# Side-chain swaps in a minibinder for a Vibrio integrase arm-type domain

The target, an integrase arm-type DNA-binding domain-containing protein from Vibrio: MAKRITDATIKALEIRDKEYTFTVDENLQLRLRPKRSSKGKGTKAWQFKYRHPVTRKITKISMGTYPSLRLAAAKLEAAEYRKQMAEAYRSKTFQRK

The starting minibinder, 90 residues long: SEKEKIIKLLIFFLKMRLGAMASGEDSDDIREMVLYYAREAKRKIPKFRKEAEEVIKAVRKGEYRKQKRLLFRIARKAGIEVKFYFPDDQ

Backbone model:
């Protein structure tokens, strides 16, 4: 049974010795990175994930860090990114050269 | 309108570029998208010609803080709210 993802879920995610990702949905994941020094802290960075329509590669774009950007707001931000990317790639304004 | 779309997409891609730079994930594709819309704004929108020129220069030089100041300046001038969730010092 799939568990519901909540902000508490994100808060509880462990910073590990190696970088890893946690998938929230099709376009939204969290990149968890270890600290760089004994005084530093690890980071939880939100990524917008999409298939680039020109390069055809899975592309990831950072949107901000947790907890500055919490789960509900991160979902809204990813939805906005998806909308703008769709507009840019469907539109003649994306015509390059 | 076409002009409104150009400004919205300029703001969007400039925000994306700053996020990529802040994350060590900068890409040629996002940079070129910013340059494309900045050139379109420079050509087609007299109100933003100066800012568009400054964007082109700052983007090419990779000047994070200048690009961030230009993002907020352009957004304010366009009446568009921008939410930015990255640390101030990059």
């Amino acid at each position: 049974m799939a568990k519901r993802i909540t902000d508490a879920t994100i808060k509880a995610l462990e910073i590990r010795d190696k970088e890893y990702t946690f998938t929230v949905d099709e376009n939204l994941q969290l990149r968890l990175r270890p600290k760089r020094s004994s005084k530093g802290k690890g980071t939880k960075a939100w990524q917008f994930k999409y298939r680039h329509p020109v390069t055809r590669k899975i592309t990831k774009i950072s949107m901000g860090t947790y907890p500055s950007l919490r789960l509900a707001a991160a979902k809204l931000e990813a939805a906005e990114y998806r909308k703008q990317m769709a507009e840019a790639y469907r539109s003649k304004t994306f015509q390059r050269k | 309108s076409e002009k409104e779309k150009i400004i919205k997409l300029l703001i969007f891609f400039l925000k994306m570029r700053l996020g990529a730079m802040a994350s060590g994930e900068d890409s040629d594709d996002i940079r070129e998208m910013v340059l494309y819309y900045a050139r379109e704004a420079k050509r087609k929108i007299p109100k933003f010609r100066k800012e568009a020129e400054e964007v082109i220069k700052a983007v090419r030089k990779g000047e994070y803080r200048k690009q961030k100041r230009l993002l907020f300046r352009i957004a304010r001038k366009a009446g568009i709210e921008v939410k930015f969730y990255f640390p101030d010092d990059q």

The binder laid its first helix across the target's helical Y81, Q84, M85 and A88, and its second along target T93, F94 and R96. Two binder loops, one bearing E25 and the other Y85 and F86, reached the target strand around S62.

All structures and binding outcomes here were computed, and none was measured. Each candidate carried one or two swaps and was compared with the parent, the best design up to that point.

## The two helices and the strand beside them

The first candidate carried M33S in helix 2, where methionine had rested against target F94. It was predicted to stick to the target less well than the parent, here the starting design. Serine hydrogen-bonded to target K92 but left F94, and binder Y36 lost its hydrogen bond to the target T93 backbone. A small polar group was probably a poor exchange for a long nonpolar one.

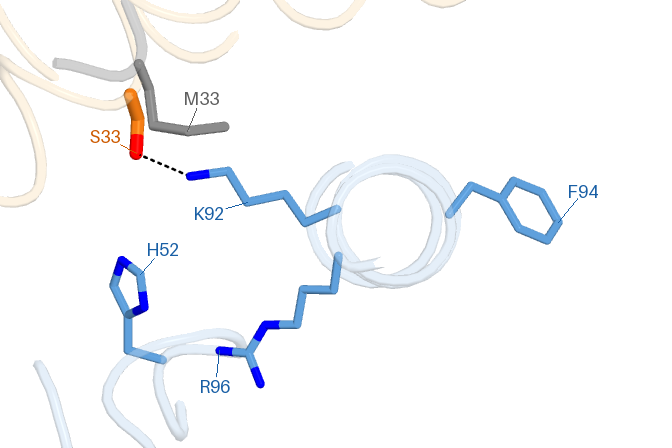
M33S near target H52, K92, F94 and R96, with the old side chain gray, the new one orange and target residues blue. Each close-up shows one of several predicted models, with close polar atoms joined by dashes; some don't hold up in repeat predictions, and the text doesn't count them.

K8R changed a helix 1 lysine that had no steady contact with the target. Applied to the parent, it favored predicted binding and was carried forward. Arginine lay against target Q84, hydrogen-bonded to it and formed a salt bridge with E87, although binder Y36 again lost its backbone hydrogen bond. The charge was unchanged, so the gain likely came from the reach and hydrogen-bonding capacity of the guanidinium group.

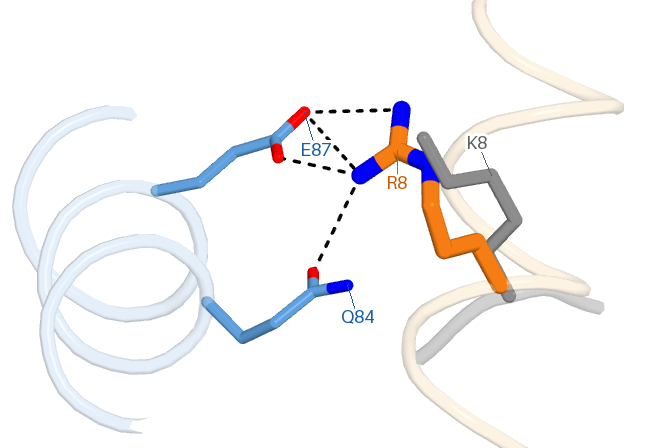
K8R beside target Q84 and E87.

Farther along helix 1, G19N replaced a glycine that only grazed target S62. With it in place, the binder appeared in the model to match the parent, which was retained. Asparagine met target S62 and M63 and hydrogen-bonded to the S62 backbone and Y81. The cost of stripping water from the amide may have cancelled what those bonds earned.

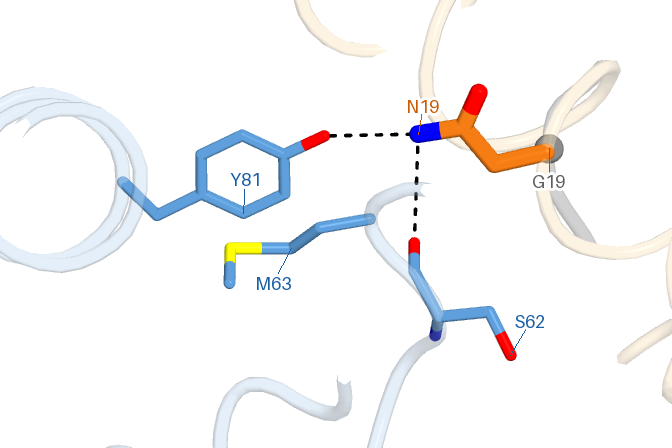
G19N with target S62, M63 and Y81.

The next candidate paired R8Y with F13W. The arginine had engaged target Q84 and E87, and the phenylalanine had covered M85 and A88. This binder was predicted to hold the target less well than the parent. Tyrosine hydrogen-bonded to target E80, tryptophan spread onto Q84, and the pose shifted, taking binder L9 off Q84 and A88. Either the lost salt bridge or the added bulk could have been responsible.

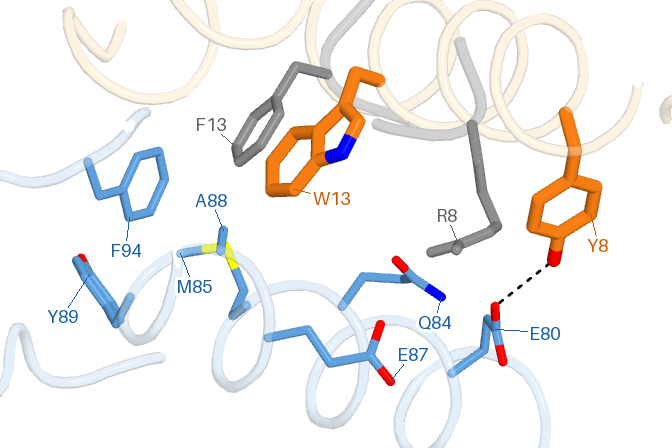
R8Y and F13W among target E80, Q84, M85, E87 and A88.

## Helix 2 and the target's C-terminal end

Y36L and Y37F came together. In the parent, the first tyrosine leaned on target Q95 and the second only brushed A88. The pair favored computed binding, and this candidate became the parent. Leucine settled against target T93, F94 and K97, and phenylalanine against A88 and T93. Binder M33 gained contact with F94, while binder E40 reached T93 and formed a salt bridge with R96. Less polar side chains seemed to seat the helix better, though the credit could not be divided.

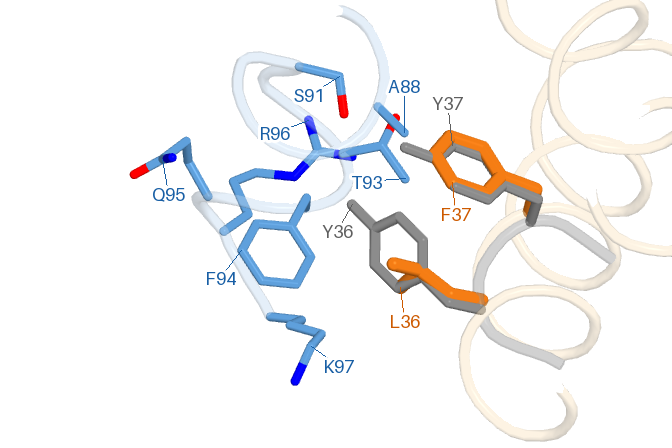
Y36L and Y37F against target A88, T93, F94, Q95 and K97.

L36W, combined with K44F, replaced that leucine on target T93, F94 and K97 and a lysine lying near the like charge of target R96. With both in place, the binder was predicted to underperform the parent. Tryptophan lay against target K92 instead, and F44 found no steady partner. Binder F37 and E40 left T93, and the R96 salt bridge broke. Any relief of charge repulsion was apparently outweighed, perhaps because the indole fitted poorly.

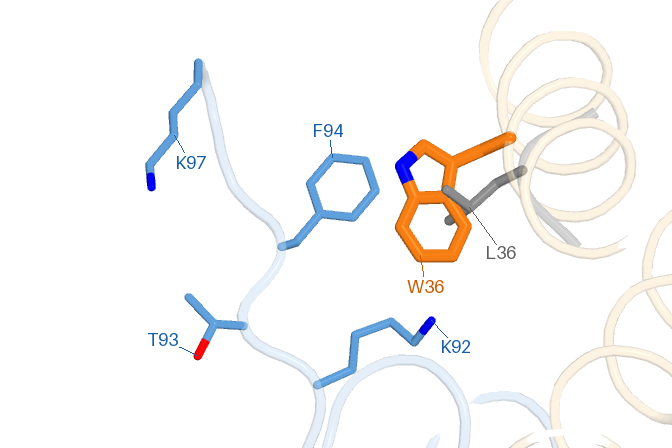
L36W near target K92, T93, F94 and K97.

## Around the target's S62 strand

G19N was tried again on the updated parent, whose glycine still had just a glancing contact with target S62. The candidate was predicted to stick about as well as the parent and was not adopted. Asparagine made the same contacts as before, while binder F86 traded target S62 for T65. Once more, added hydrogen bonds brought no clear benefit.

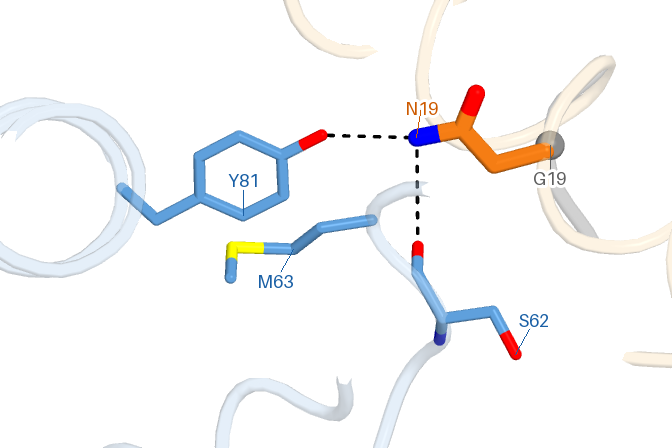
G19N in the updated parent, beside target S62, M63 and Y81.

S23G removed a helix 1 hydroxyl that hydrogen-bonded to target S62. Applied to the parent, the swap favored modelled binding and was kept. Glycine itself only skimmed target R31, R33 and S62, but binder A20 and E25 now rested on I61, and E25 gained a hydrogen bond to the S62 backbone. Removing the side chain probably let its neighbors settle closer to the strand.

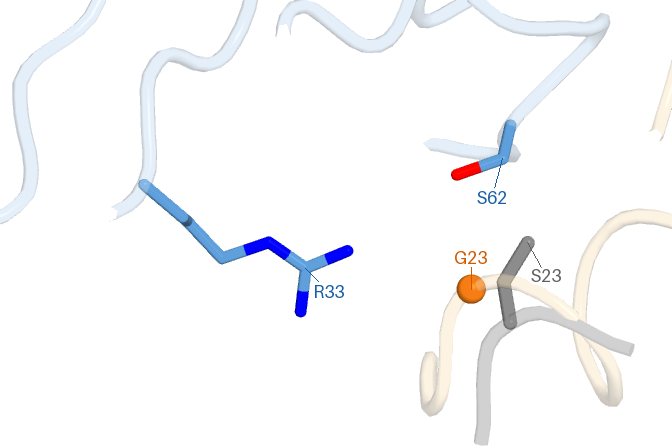
S23G next to target R33 and S62.

G19A was then combined with Y85L. The glycine lay lightly against target I61 and S62, while the binder's loop tyrosine touched L69 and shared a backbone hydrogen bond with T65. With these swaps, the binder fell far below the parent in predicted binding. Alanine added no real contact, and leucine kept L69 but lost the T65 bond. Binder A20 and E25 also left I61, and K15 left Y81. This edge of the interface seemed to loosen, with neither swap separately to blame.

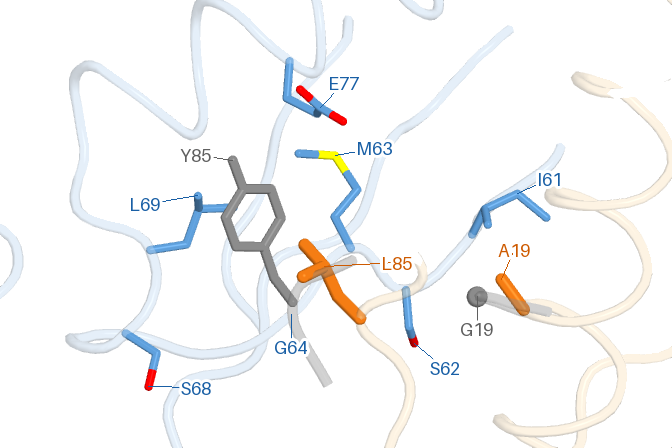
G19A and Y85L near target I61, S62, G64 and L69.

## Along the target's helical face

L36Q put an amide in place of the leucine that spanned target T93, F94 and K97. The binder bearing it was expected to stick less well than the parent. Glutamine kept only F94, and binder F37 came away from A88. This single swap suggested that a compact nonpolar side chain mattered at position 36.

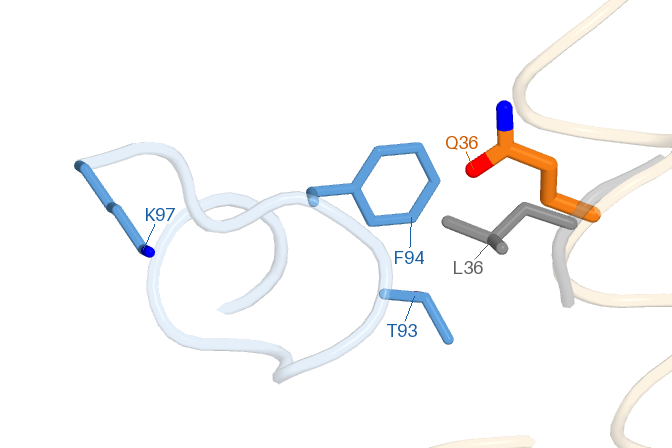
L36Q beside target T93, F94 and K97.

R8K and F37Y restored two starting residues, replacing the arginine paired with target E87 and the phenylalanine on A88 and T93. Together they disfavored predicted binding. Lysine scarcely reached target Q84, tyrosine scarcely reached A88, and binder L36 lost K97. The earlier K8R result made the lost arginine a likely contributor, leaving the cost of the tyrosine hydroxyl uncertain.

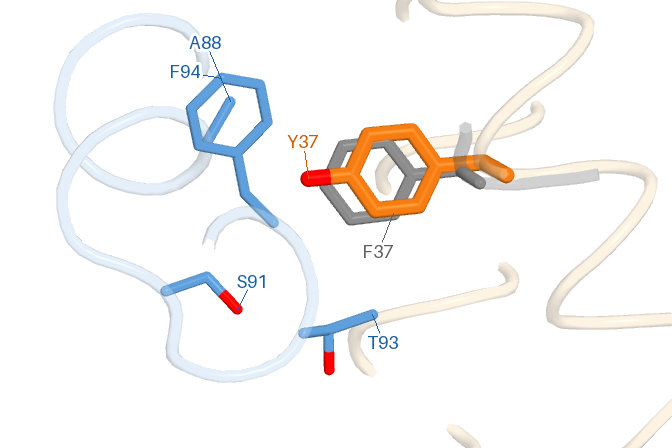
F37Y near target A88, S91, T93 and F94.

R8E reversed the charge of the residue that formed the salt bridge with target E87. With it in place, the binder appeared weaker than the parent in the calculation. Glutamate made no steady contact, as one would expect of an acid facing another acid. Binder K5 took up a salt bridge with E87, evidently too little compensation, and helix 2 lost contacts with target A88, R96 and K97.

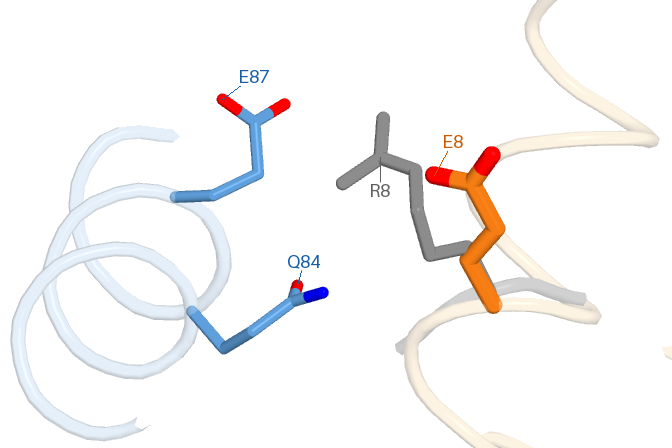
R8E with target Q84 and E87.

## The I61 patch and the helix 2 face

A20W and K44W replaced the alanine resting on target I61 and the lysine near R96. This candidate was predicted to stick far less well than the parent. It could not be placed reliably on the target, so there were no new contacts to interpret. Crowding by tryptophan in the alanine's small space was plausible, but a role for K44W could not be excluded.

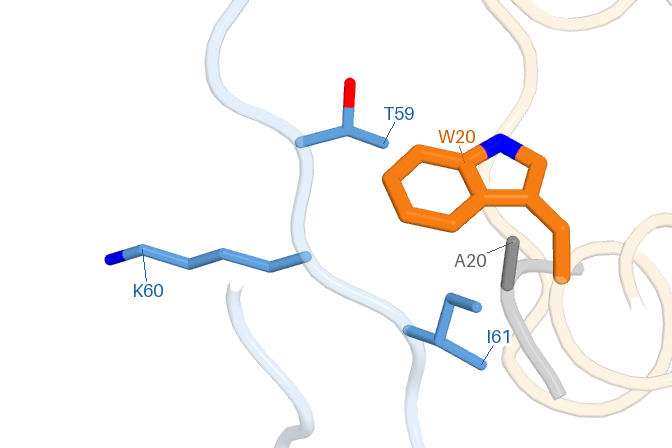
A20W near target T59, K60 and I61.

M33V shortened a methionine that by now touched both target Y89 and F94. Applied to the parent, it strongly disfavored computed binding. Valine reached neither ring and merely grazed target H52, from which binder D29 withdrew. Since both serine and valine had fared worse here, nonpolar character alone seemed insufficient, and methionine's length and flexibility probably mattered.

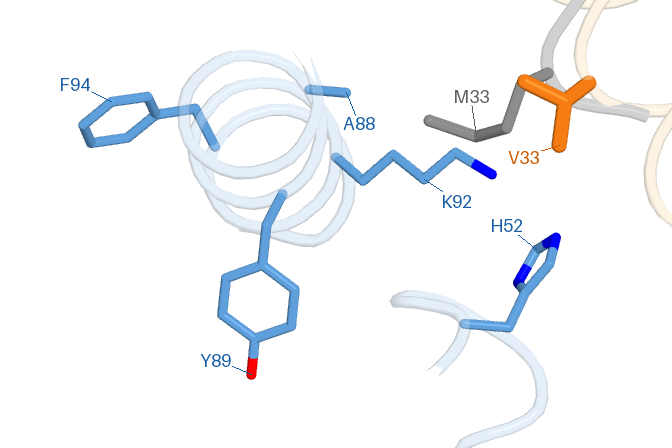
M33V among target H52, Y89 and F94.

F37A removed the ring lying on target A88 and T93. With alanine in place, the binder was predicted to underperform the parent by a wide margin. Target F94 now touched A37 and binder L9 and F13, while the salt bridge from binder R8 to E87 disappeared. The interface seemed to rearrange around the vacancy, suggesting that the ring had helped position both binder helices against the target.

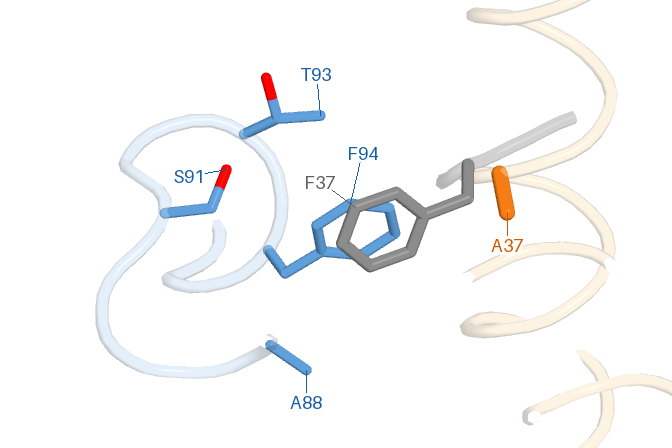
F37A with target A88, S91, T93 and F94.

E40T replaced a helix 2 glutamate that touched target T93 and paired with R96. The binder bearing it was predicted to stick about as well as the parent, which stayed in place. Threonine kept the T93 contact and gave up the salt bridge. That ion pair probably contributed little, as is common where water competes for the charges.

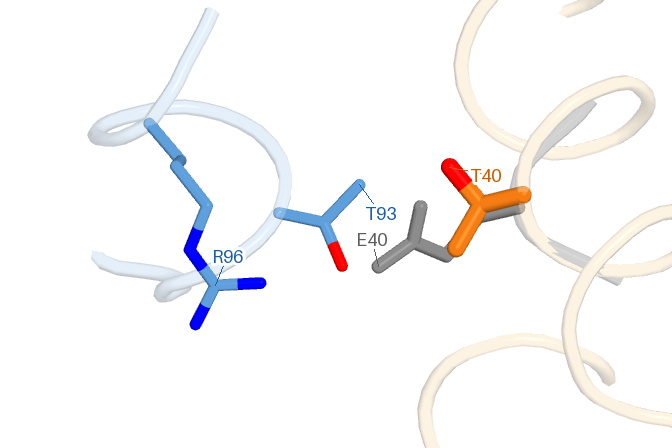
E40T beside target T93 and R96.

## The strand edge and the middle of helix 1

G19Y came with F86M. The glycine made only slight contact with target I61 and S62, while the binder's loop phenylalanine covered S62, M63 and G64. The combination disfavored predicted binding. Tyrosine took over that stretch, and methionine lay on target G64 and T65. Binder A20 lost I61, and E25 lost a hydrogen bond to Q47. The tyrosine may have competed with the loop for one surface, though neither swap was tested alone.

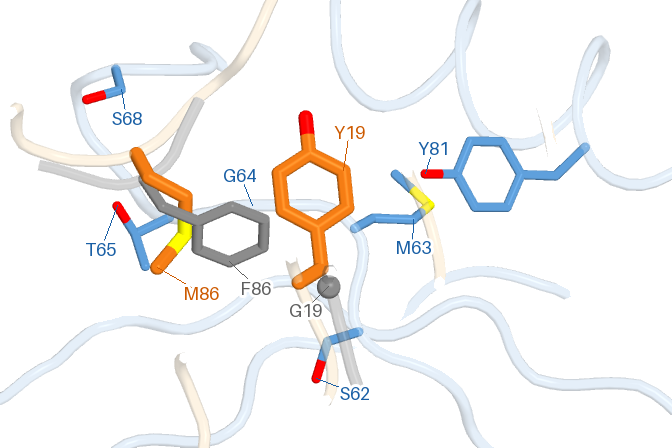
G19Y and F86M along target S62, M63, G64 and T65.

E2K and F12Q changed a glutamate with no steady target contact and a phenylalanine lying across target Y81, Q84 and M85. With both in place, the binder appeared far weaker than the parent in the model. Lysine remained unengaged, glutamine kept only Q84, and contacts with target I61 and F94 were lost elsewhere. Losing the aromatic ring was the likelier cause, although the pairing left that unproven.

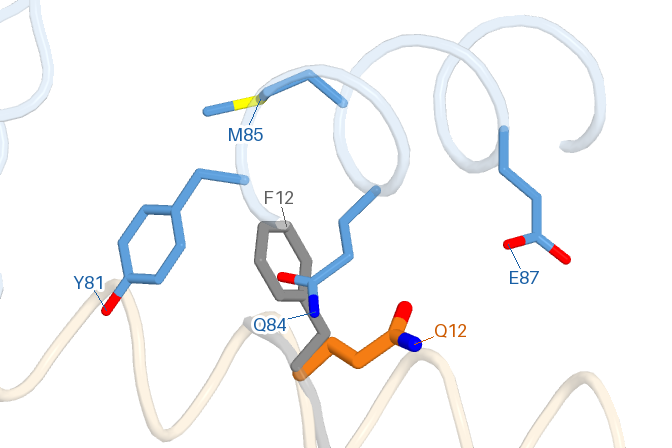
F12Q against target Y81, Q84, M85 and E87.

## What the target asks of a binder

The best design carried K8R, S23G, Y36L and Y37F. It had a confidently modelled interface and was predicted to bind far better than the start.

Its sequence: SEKEKIIRLLIFFLKMRLGAMAGGEDSDDIREMVLLFAREAKRKIPKFRKEAEEVIKAVRKGEYRKQKRLLFRIARKAGIEVKFYFPDDQ

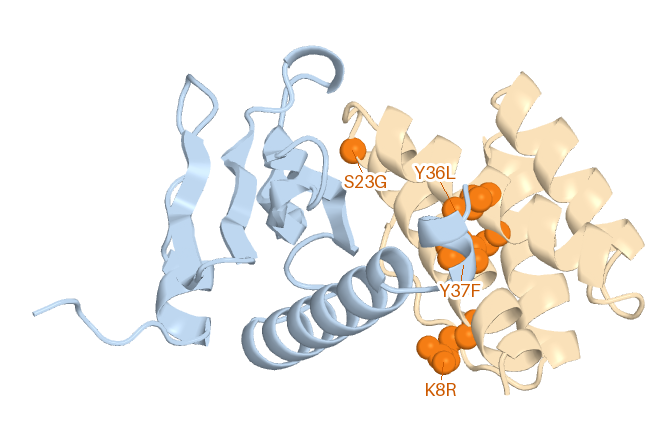
The final complex, with the target pale blue, the binder pale orange and side chains that differ from the start shown as orange spheres.

The predictions favor a continuous nonpolar face. On helix 1, binder L9, F12, F13 and M16 covered target I61, Y81, M85 and A88. On helix 2, single swaps supported a long methionine at 33 for target Y89 and F94, leucine at 36 for T93, F94 and K97, and phenylalanine at 37 for A88 and T93. Shortening 33 or 37, or making 36 polar, was predicted to weaken binding.

At the rim, the predictions favor arginine at binder position 8, facing target E87, and disfavor an acid there. The salt bridge from binder E40 appeared dispensable. Binder K15 and E25 paired with target E77 and R31, but were never varied.

Along the target strand, the predictions favor a close approach, with glycine at binder position 23 letting A20 and E25 rest on target I61. Asparagine at 19 was tolerated without gain. Binder Y85 and F86 seem worth keeping, and large aromatics at 19, 20 and 36 worth avoiding, though that evidence came only from paired swaps.